# Fitting a minibinder to a Bacillaceae ATP-binding protein

The target is an ATP-binding protein from Bacillaceae, possibly a single domain of it: MYKIDNVLNILEDQEYEFKEISGGNPRNAIKNNVAEYATAFLNNQGGRILYGITDDRKVKGFTANASLIDEIKQAIYNSLRQIQPPLSGNHYQIEFHSVYDSNSQVIEDLYVLEVVIPPSHDRKAIYFDKGRHLHIRLDGVKHTLNGNEIISFIQGKLLES

The starting design is a 63-residue minibinder: SVFDELAELVRARMEGAPPDIAHQYNYIRFGAEFILEHPGEVSPETARSFARIGFDFARRYEQ

In silico complex, binder last:
């Protein structure tokens, strides 16, 4: 349950990425980064992207009516379908969670968006976003690899077998 | 180029390979194709090391 201004309790064995939505264009804010964080989770052990949570893990939410919710879902689907190799359409989950006030009353049109990226079905695949960028998780942070790092990453995968 | 040769070699071998060997061939194919498609993004030393490792791997399953 997401209560406004509360610090979110996280599970120790789960990977999280927290993104605050502060501008008037949540759709573009989410569109601009959802694929790179999803790619990093796919190249690791999966994880969850939470939009509407501050860097300090406080619940803030963002405002969305039903039309904007649909636009955001479509933007996420369109962004994630460009990941290579392709994801199955039912691999990830998109959930809008209501935000509650201090009296446990629903705050109308205020949500935290959760995008769940389970571990890939092909644990040996290497995933890239549409720009051929390789993102990984290192110490709980997304890292984007350069050309030499990409080749070194591939060599590491080859030599692990 | 060496990377074209490497990619063609492992692509041909992937069809008949057991799944875990096919994954290793696919890593080699991807690396070779990345080097070809992104000139200047991979240092010559890293590219040569990759080619050596790739051809050494292909030799293991040659009978």
């Amino acid at each position: 349950m997401y209560k406004i201004d509360n610090v979110l309790n996280i599970l120790e064995d789960q990977e999280y990425e927290f993104k605050e939505i502060s501008g008037g264009n949540p759709r573009n804010a989410i569109k601009n980064n959802v694929a790179e964080y999803a790619t990093a989770f796919l190249n690791n052990q999966g994880g969850r992207i939470l939009y509407g949570i501050t860097d300090d893990r406080k619940v803030k939410g963002f405002t969305a009516n039903a039309s904007l919710i649909d636009e955001i879902k479509q933007a996420i689907y369109n962004s994630l379908r460009q990941i290579q190799p392709p994801l199955s359409g039912n691999h990830y989950q998109i959930e809008f969670h209501s935000v509650y006030d201090s009296n446990s009353q629903v705050i109308e049109d205020l949500y935290v968006l959760e995008v769940v990226i389970p571990p890939s079905h092909d644990r040996k695949a290497i995933y890239f976003d549409k720009g051929r960028h390789l993102h990984i998780r290192l110490d709980g942070v997304k890292h984007t690899l350069n050309g030499n790092e990409i080749i070194s990453f591939i060599q590491g995968k080859l030599l692990e077998s | 180029s060496v990377f074209d040769e490497l990619a063609e070699l492992v692509r041909a071998r992937m069809e008949g390979a057991p799944p875990d060997i096919a994954h290793q061939y696919n890593y080699i194919r991807f690396g070779a194709e990345f080097i070809l498609e992104h000139p200047g993004e991979v240092s010559p030393e890293t590219a040569r090391s990759f080619a050596r490792i790739g051809f050494d791997f292909a030799r293991r399953y040659e009978q």

The site centres on a helical stretch of the target, G147 to L159, which exposes the hydrophobic residues I150, I151, I154 and L158. Beside it, target loops present D122, K124, I126, F128 and R132. The binder meets this surface with helix 2, helix 3 and the loop between them. All structures and binding effects here are computed, and however plausible, none has been measured.

Each step mutates the working design, meaning the best so far, and is compared with it.

## The connecting loop and the face of helix 2

Step 1. Predicted binding, given E41L/V42Y, drops sharply. In the binder's loop, V42 rests against target G147 and I151, while E41 only grazes G147 and N148. The variant has no reliable docked structure. A tyrosine may be too large to lie so close to the target helix, but the lost charge at 41 could also matter.

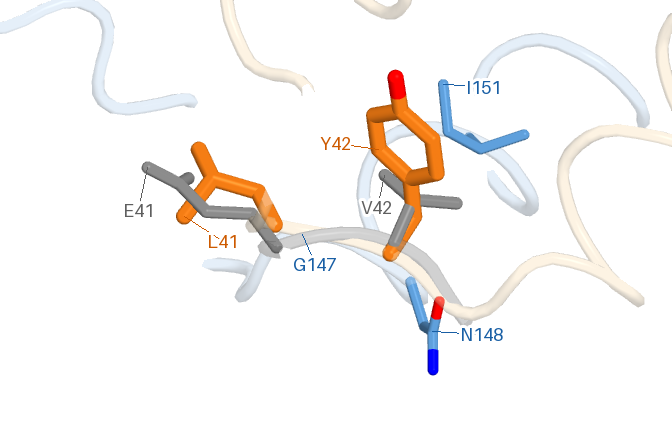
E41L/V42Y near target G147, N148 and I151, with old side chains in gray, new ones in orange and target residues in blue. Each close-up shows one of several predicted models, with close polar atoms joined by dashes; the text counts only contacts that most of the models share.

Step 2. What Y27W/I28N/I53H does, basically, is greatly reduce predicted binding. Binder Y27 hydrogen-bonds to the backbone of target K124 and lies against K124, I126, K157 and L158. Binder I28 also touches L158, and I53, on helix 3, meets target Q155. No dependable complex emerges. Making both isoleucines polar plausibly weakens the hydrophobic face, though the larger ring at 27 may share the blame.

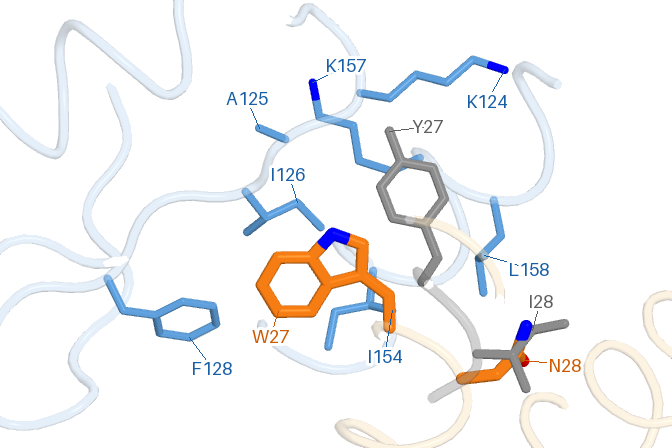
Y27W and I28N beside target K124, I126, K157 and L158.

Step 3. Note that G31I/T46Y is expected to weaken affinity for the target severely. Binder G31, on helix 2, just brushes target I151 and I154, and T46, on helix 3, sits against N148 and I151. Both mutations add bulk near I151, so crowding is a reasonable guess, but the variant cannot be placed with enough certainty to tell.

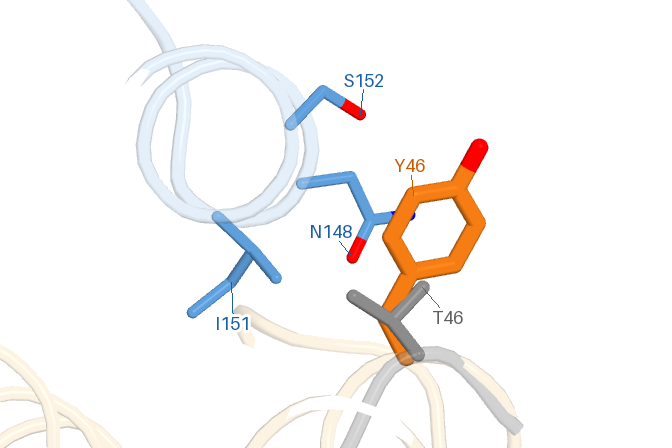
T46Y beside target N148, I151 and S152.

Step 4. H23Y/Y27F/G31D leaves the design a much weaker binder in the prediction. Binder H23 originally hydrogen-bonds to target D122 and touches K124. The variant, whose binding position is uncertain, replaces that histidine, removes the hydroxyl at 27 and puts a carboxylate at 31, near target I151 and I154. Burying a charge among isoleucines is usually costly and may be the problem here.

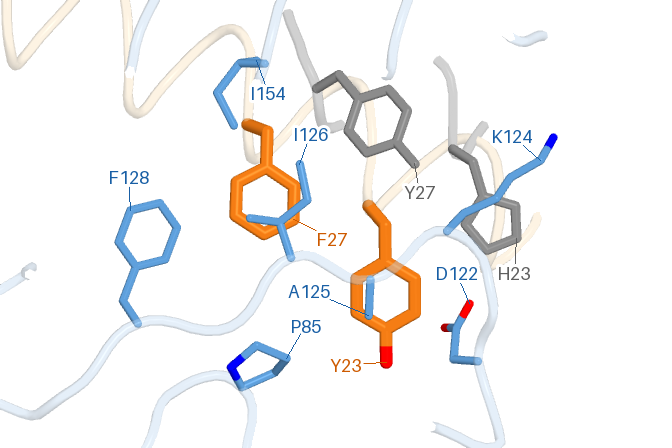
H23Y and Y27F near target D122, K124 and I126.

## Facing the target's I126 and I154

Step 5. Modelled binding, given Y27D/E62S, stays about level, and the working design is kept. Binder D27 touches only target I126, giving up the tyrosine's hydrogen bond and its packing on K124, K157 and L158. Position 62 has no lasting target contact either way. Binder F50 gains contact with target I154, which may compensate. Evidently a residue can be well connected, as Y27 is, and still be replaceable.

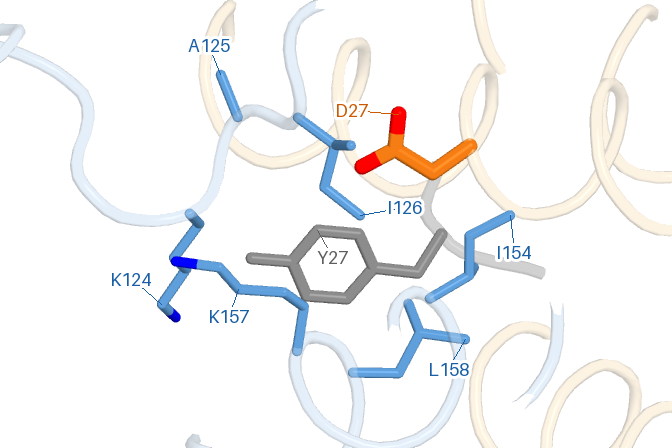
Y27D among target K124, I126, K157 and L158.

Step 6. What F30Y/V42A/F50K does is cut predicted binding drastically. Binder F30 originally lies against target F128, R132 and I154, V42 against G147 and I151, and F50 against I151 and Q155. No trustworthy docking results. Shrinking the valine and charging position 50 both take hydrophobic cover from I151, a likely cost, while the effect of the hydroxyl at 30 cannot be separated out.

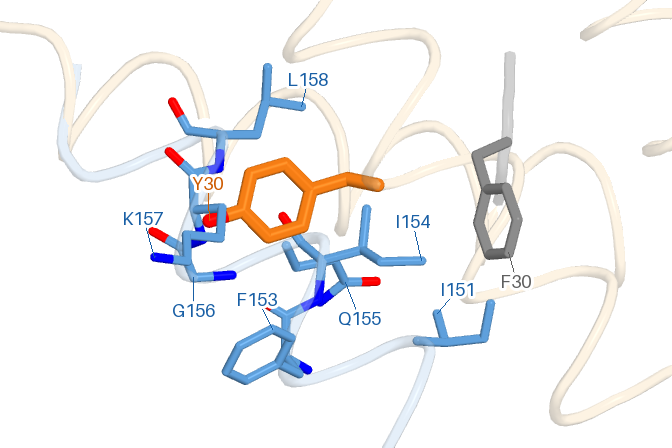
F30Y near target I151, I154 and L158, with the variant overlaid on the earlier design's pose.

Step 7. Note that F30Q/F57V greatly improves predicted affinity, and it becomes the working design. Binder Q30 trades the ring's packing on target F128, R132 and I154 for a hydrogen bond to the backbone of I126. On helix 3, V57 keeps the contact with L158 that F57 made. Binder F34 now reaches R132, and F50 shifts from Q155 to I154. Removing two bulky rings may let the helices settle better, but neither mutation can take the credit alone.

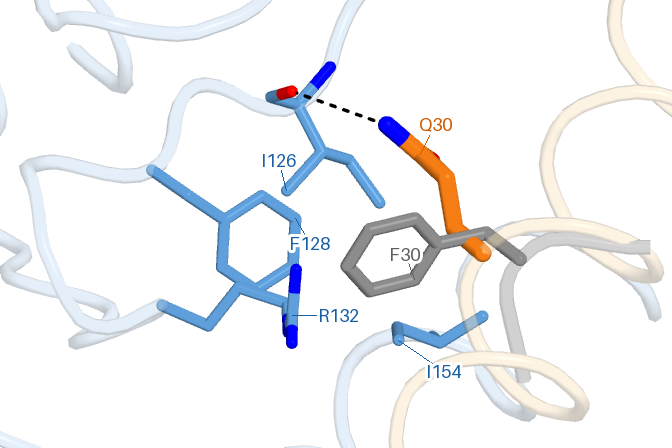
F30Q beside target I126, F128, R132 and I154.

## From the G147 end of the site to K124

Step 8. F34M/E41F/V57P leaves a far weaker predicted binder, with no well-defined complex. Binder F34 had covered target R132, G147, I150 and I151, and a flexible methionine may fill that space less well. Proline at 57, where valine touched L158, lacks a backbone NH and could distort helix 3. The lightly engaged E41 also turns hydrophobic, so several causes are possible.

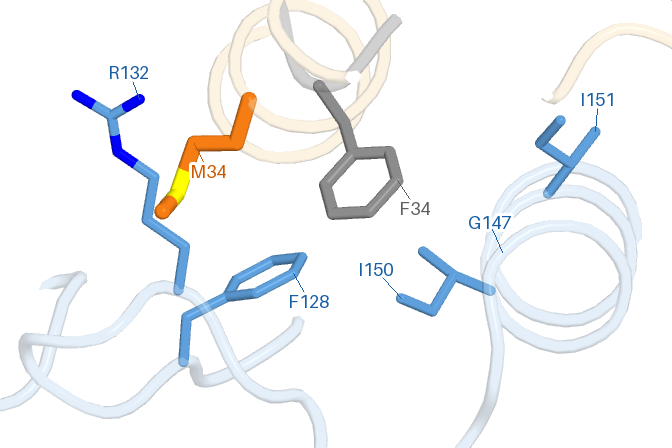
F34M near target R132, G147, I150 and I151.

Step 9. Computed binding, given H23K/Y27E/I28K, falls steeply, and the binder's placement becomes unreliable. Before the change, binder H23 bonds to target D122, Y27 spans K124 to L158, and I28 touches L158. Since aspartate at 27 was tolerated earlier, an acid there is not the obvious culprit. Lysine at 23 could repel target K124, and lysine at 28 is a poor partner for leucine.

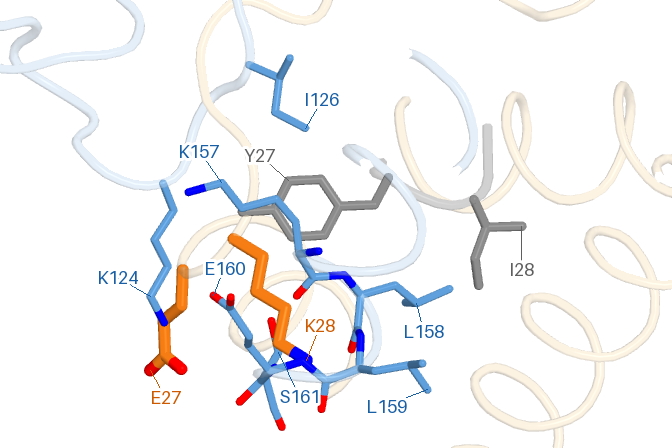
Y27E and I28K near target K124, K157 and L158, with the variant superimposed on the earlier design's pose.

Step 10. What E41F/V42N does is reduce modelled binding heavily, again with no credible docked arrangement. Binder E41 only skims target G147 and N148, whereas V42 fits against G147 and I151. Tyrosine, alanine and now asparagine at 42 all appear in losing variants, suggesting a need for a mid-sized hydrophobic residue. Each comes with other mutations, however, and hydrophobic replacements of E41 have fared just as badly.

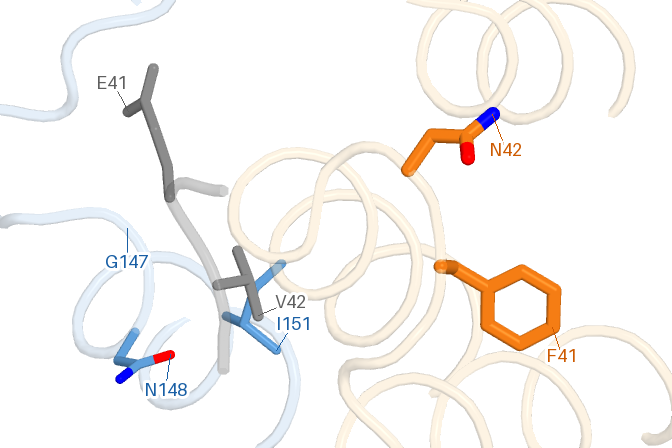
E41F/V42N by target G147, N148 and I151, with the variant laid over the earlier design's pose.

Step 11. Note that H23D/Q30P strongly weakens predicted affinity. Binder D23 loses the hydrogen bond to target D122 and forms a salt bridge with K124, but binder D20 loses its own bridge to that lysine. P30 gives up the bond to I126, scarcely reaches I154 and may kink helix 2. Binder Q24 and F34 also let go of L158 and R132, respectively. The new salt bridge thus looks like an exchange of partners amid wider losses.

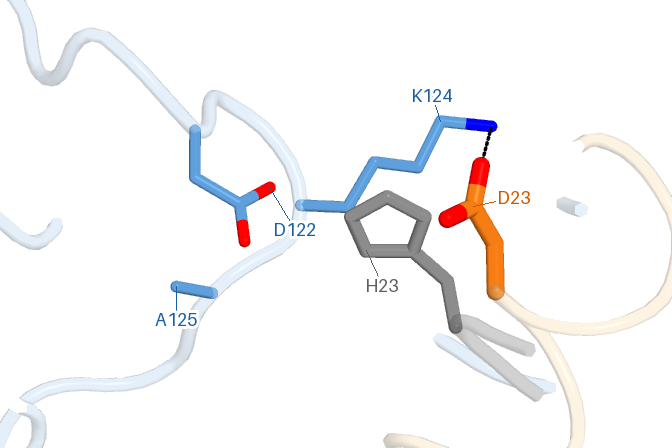
H23D beside target D122, K124 and A125.

## Helix 3 and the polar rim

Step 12. H23A/T46E leaves the design a weaker binder, as modelled. Binder A23 still touches target K124 but cannot hydrogen-bond to D122. E46 keeps the packing on N148 and I151 and adds a hydrogen bond to S152, while F50 regains its hold on Q155. These gains do not rescue the variant. Perhaps the histidine's bond is worth more, or a charge beside I151 is unwelcome.

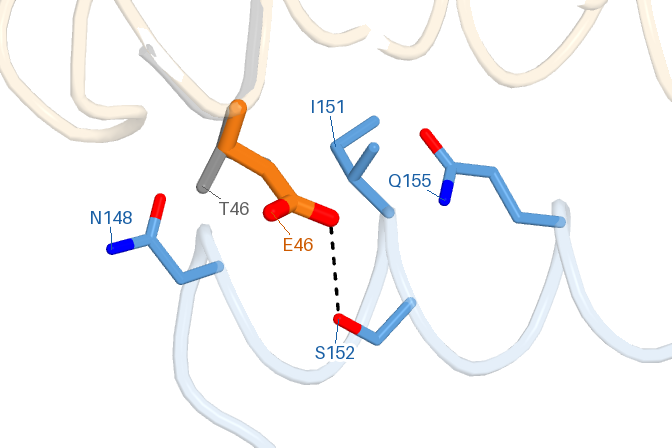
T46E near target N148, I151, S152 and Q155.

Step 13. Predicted binding, given D20E/S49R/F50K, drops a long way, and no convincing complex forms. Binder D20 had paired with target K124, S49 had hardly reached Q155, and F50 had covered I151 and I154. Glutamate preserves the charge at 20, so suspicion falls more on the new positive charges in helix 3. As in step 6, F50K puts a lysine against a hydrophobic patch, though again it is not tested alone.

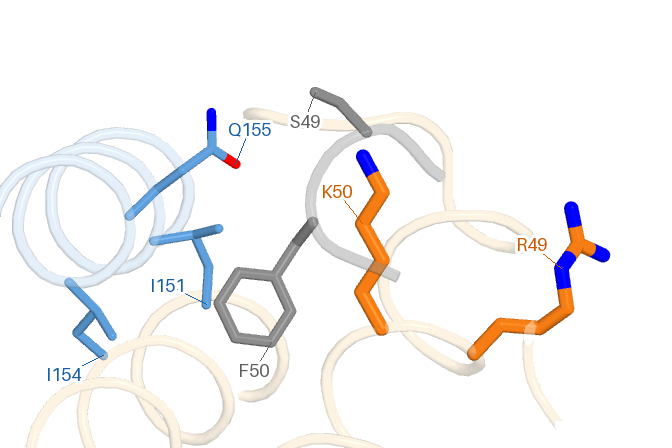
S49R and F50K near target I151, I154 and Q155, with the variant placed on the earlier design's pose.

Step 14. What Q24R/S43T/P44E does is boost predicted binding, and all three mutations join the working design. Binder R24 keeps its contacts with target L158 and S161 and adds a hydrogen bond to the S161 backbone. T43 retains its backbone bond to N148 and adds side-chain bonding and packing there. Position 44 makes no steady target contact before or after.

Nearby, binder T46 gains a hydrogen bond to N148, E41 replaces E37 as the salt-bridge partner of R132, and Q30 loses its bond to I126. Firmer polar attachment at both ends of the site is a plausible reason for the gain.

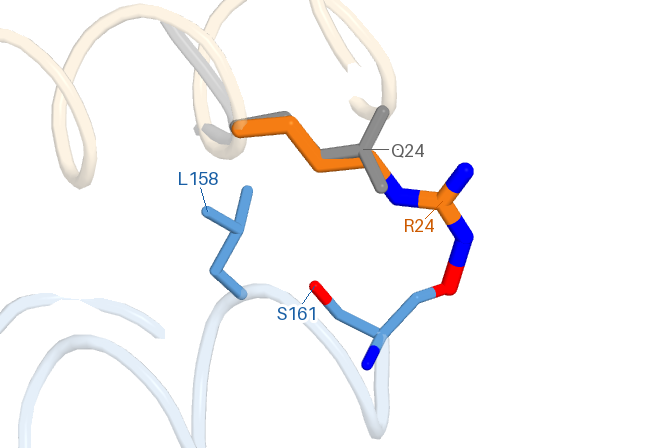
Q24R beside target L158 and S161.

## Around the target's I154 and L158

Step 15. Note that Q30F/V57K sharply weakens computed affinity. Binder Q30 now only brushes target I126, F128 and I154, and restoring phenylalanine brings back packing on F128, R132 and I154. K57, however, moves from L158 to L159. Binder D20 loses its salt bridge to K124, and H38 and E41 both release R132. The ring may displace its neighbours, or the lysine may suit the leucines poorly. This pair cannot distinguish the two.

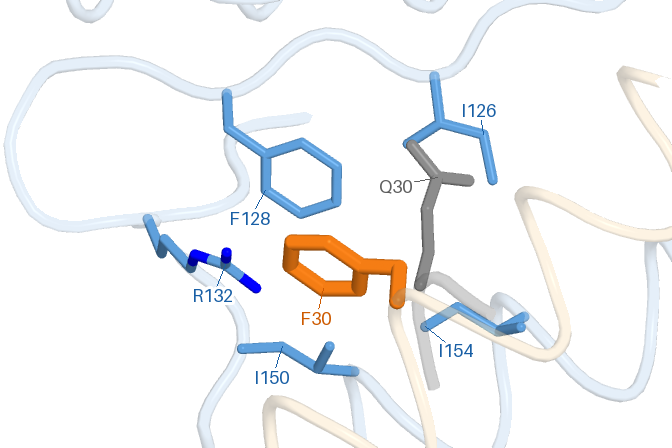
Q30F among target I126, F128, R132 and I154.

Step 16. R24E/Y27R/F34M leaves the design a much weaker binder by prediction. Binder E24 still touches target L158 but loses S161. R27 keeps the tyrosine's contacts and adds a bond to the K157 backbone, though it brings positive charge between two target lysines. M34 holds I150 and I151 but loses G147, and E41 loses R132. New hydrogen bonds from Q30 to I126 and from the F50 backbone to Q155 apparently fail to make up the difference.

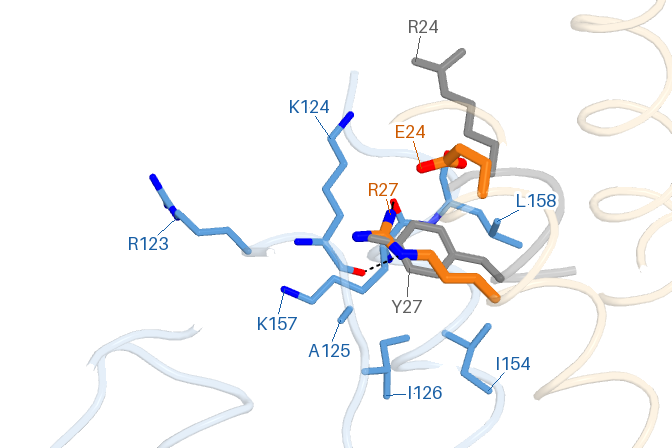
R24E and Y27R near target K124, I126, K157 and L158.

## What this target wants

The best design overall comes from step 14 and carries Q24R/F30Q/S43T/P44E/F57V. Its modelled interface is confident, and it is predicted to bind far better than the start.

Its sequence is: SVFDELAELVRARMEGAPPDIAHRYNYIRQGAEFILEHPGEVTEETARSFARIGFDVARRYEQ

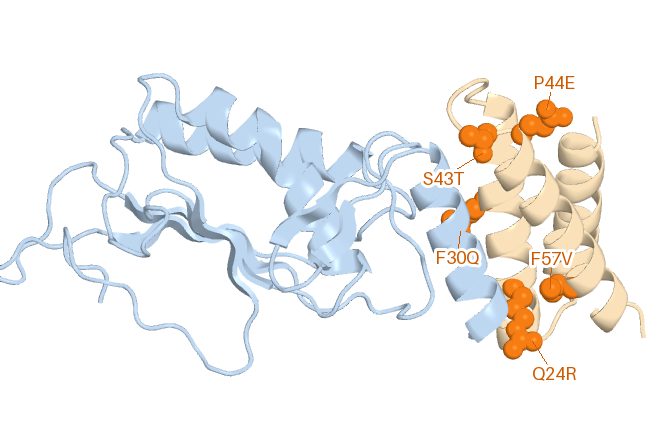
The whole final complex, with the target in pale blue, the binder in pale orange and side chains that differ from the start as orange spheres.

The predictions favor a hydrophobic face along the target helix. Binder F34, I35, V42 and F50 surround target I151, with F34 extending to I150 and F50 to I154. Binder I28 and V57 meet L158, and I53 meets Q155 and L159. More bulk is not necessarily better: glutamine at 30 with valine at 57 outperforms two phenylalanines, and the best design keeps glycine at 31.

At the rim, the predictions favor matched polar groups: acids at binder 20 and 41 for target K124 and R132, threonines at 43 and 46 for N148, and arginine at 24 for the S161 backbone. Histidine remains at 23, where every replacement belongs to a losing variant. Tyrosine at 27 spans the target's loop and helix, although the starting design tolerates aspartate there.

The predictions argue against prolines within the binding helices, charged or polar replacements at 28, 42 and 50, lysine at 57, methionine at 34 and enlargement at 31. Because mutations always come in groups, these patterns are inferences, and an added hydrogen bond or salt bridge must be weighed against what the rest of the interface loses.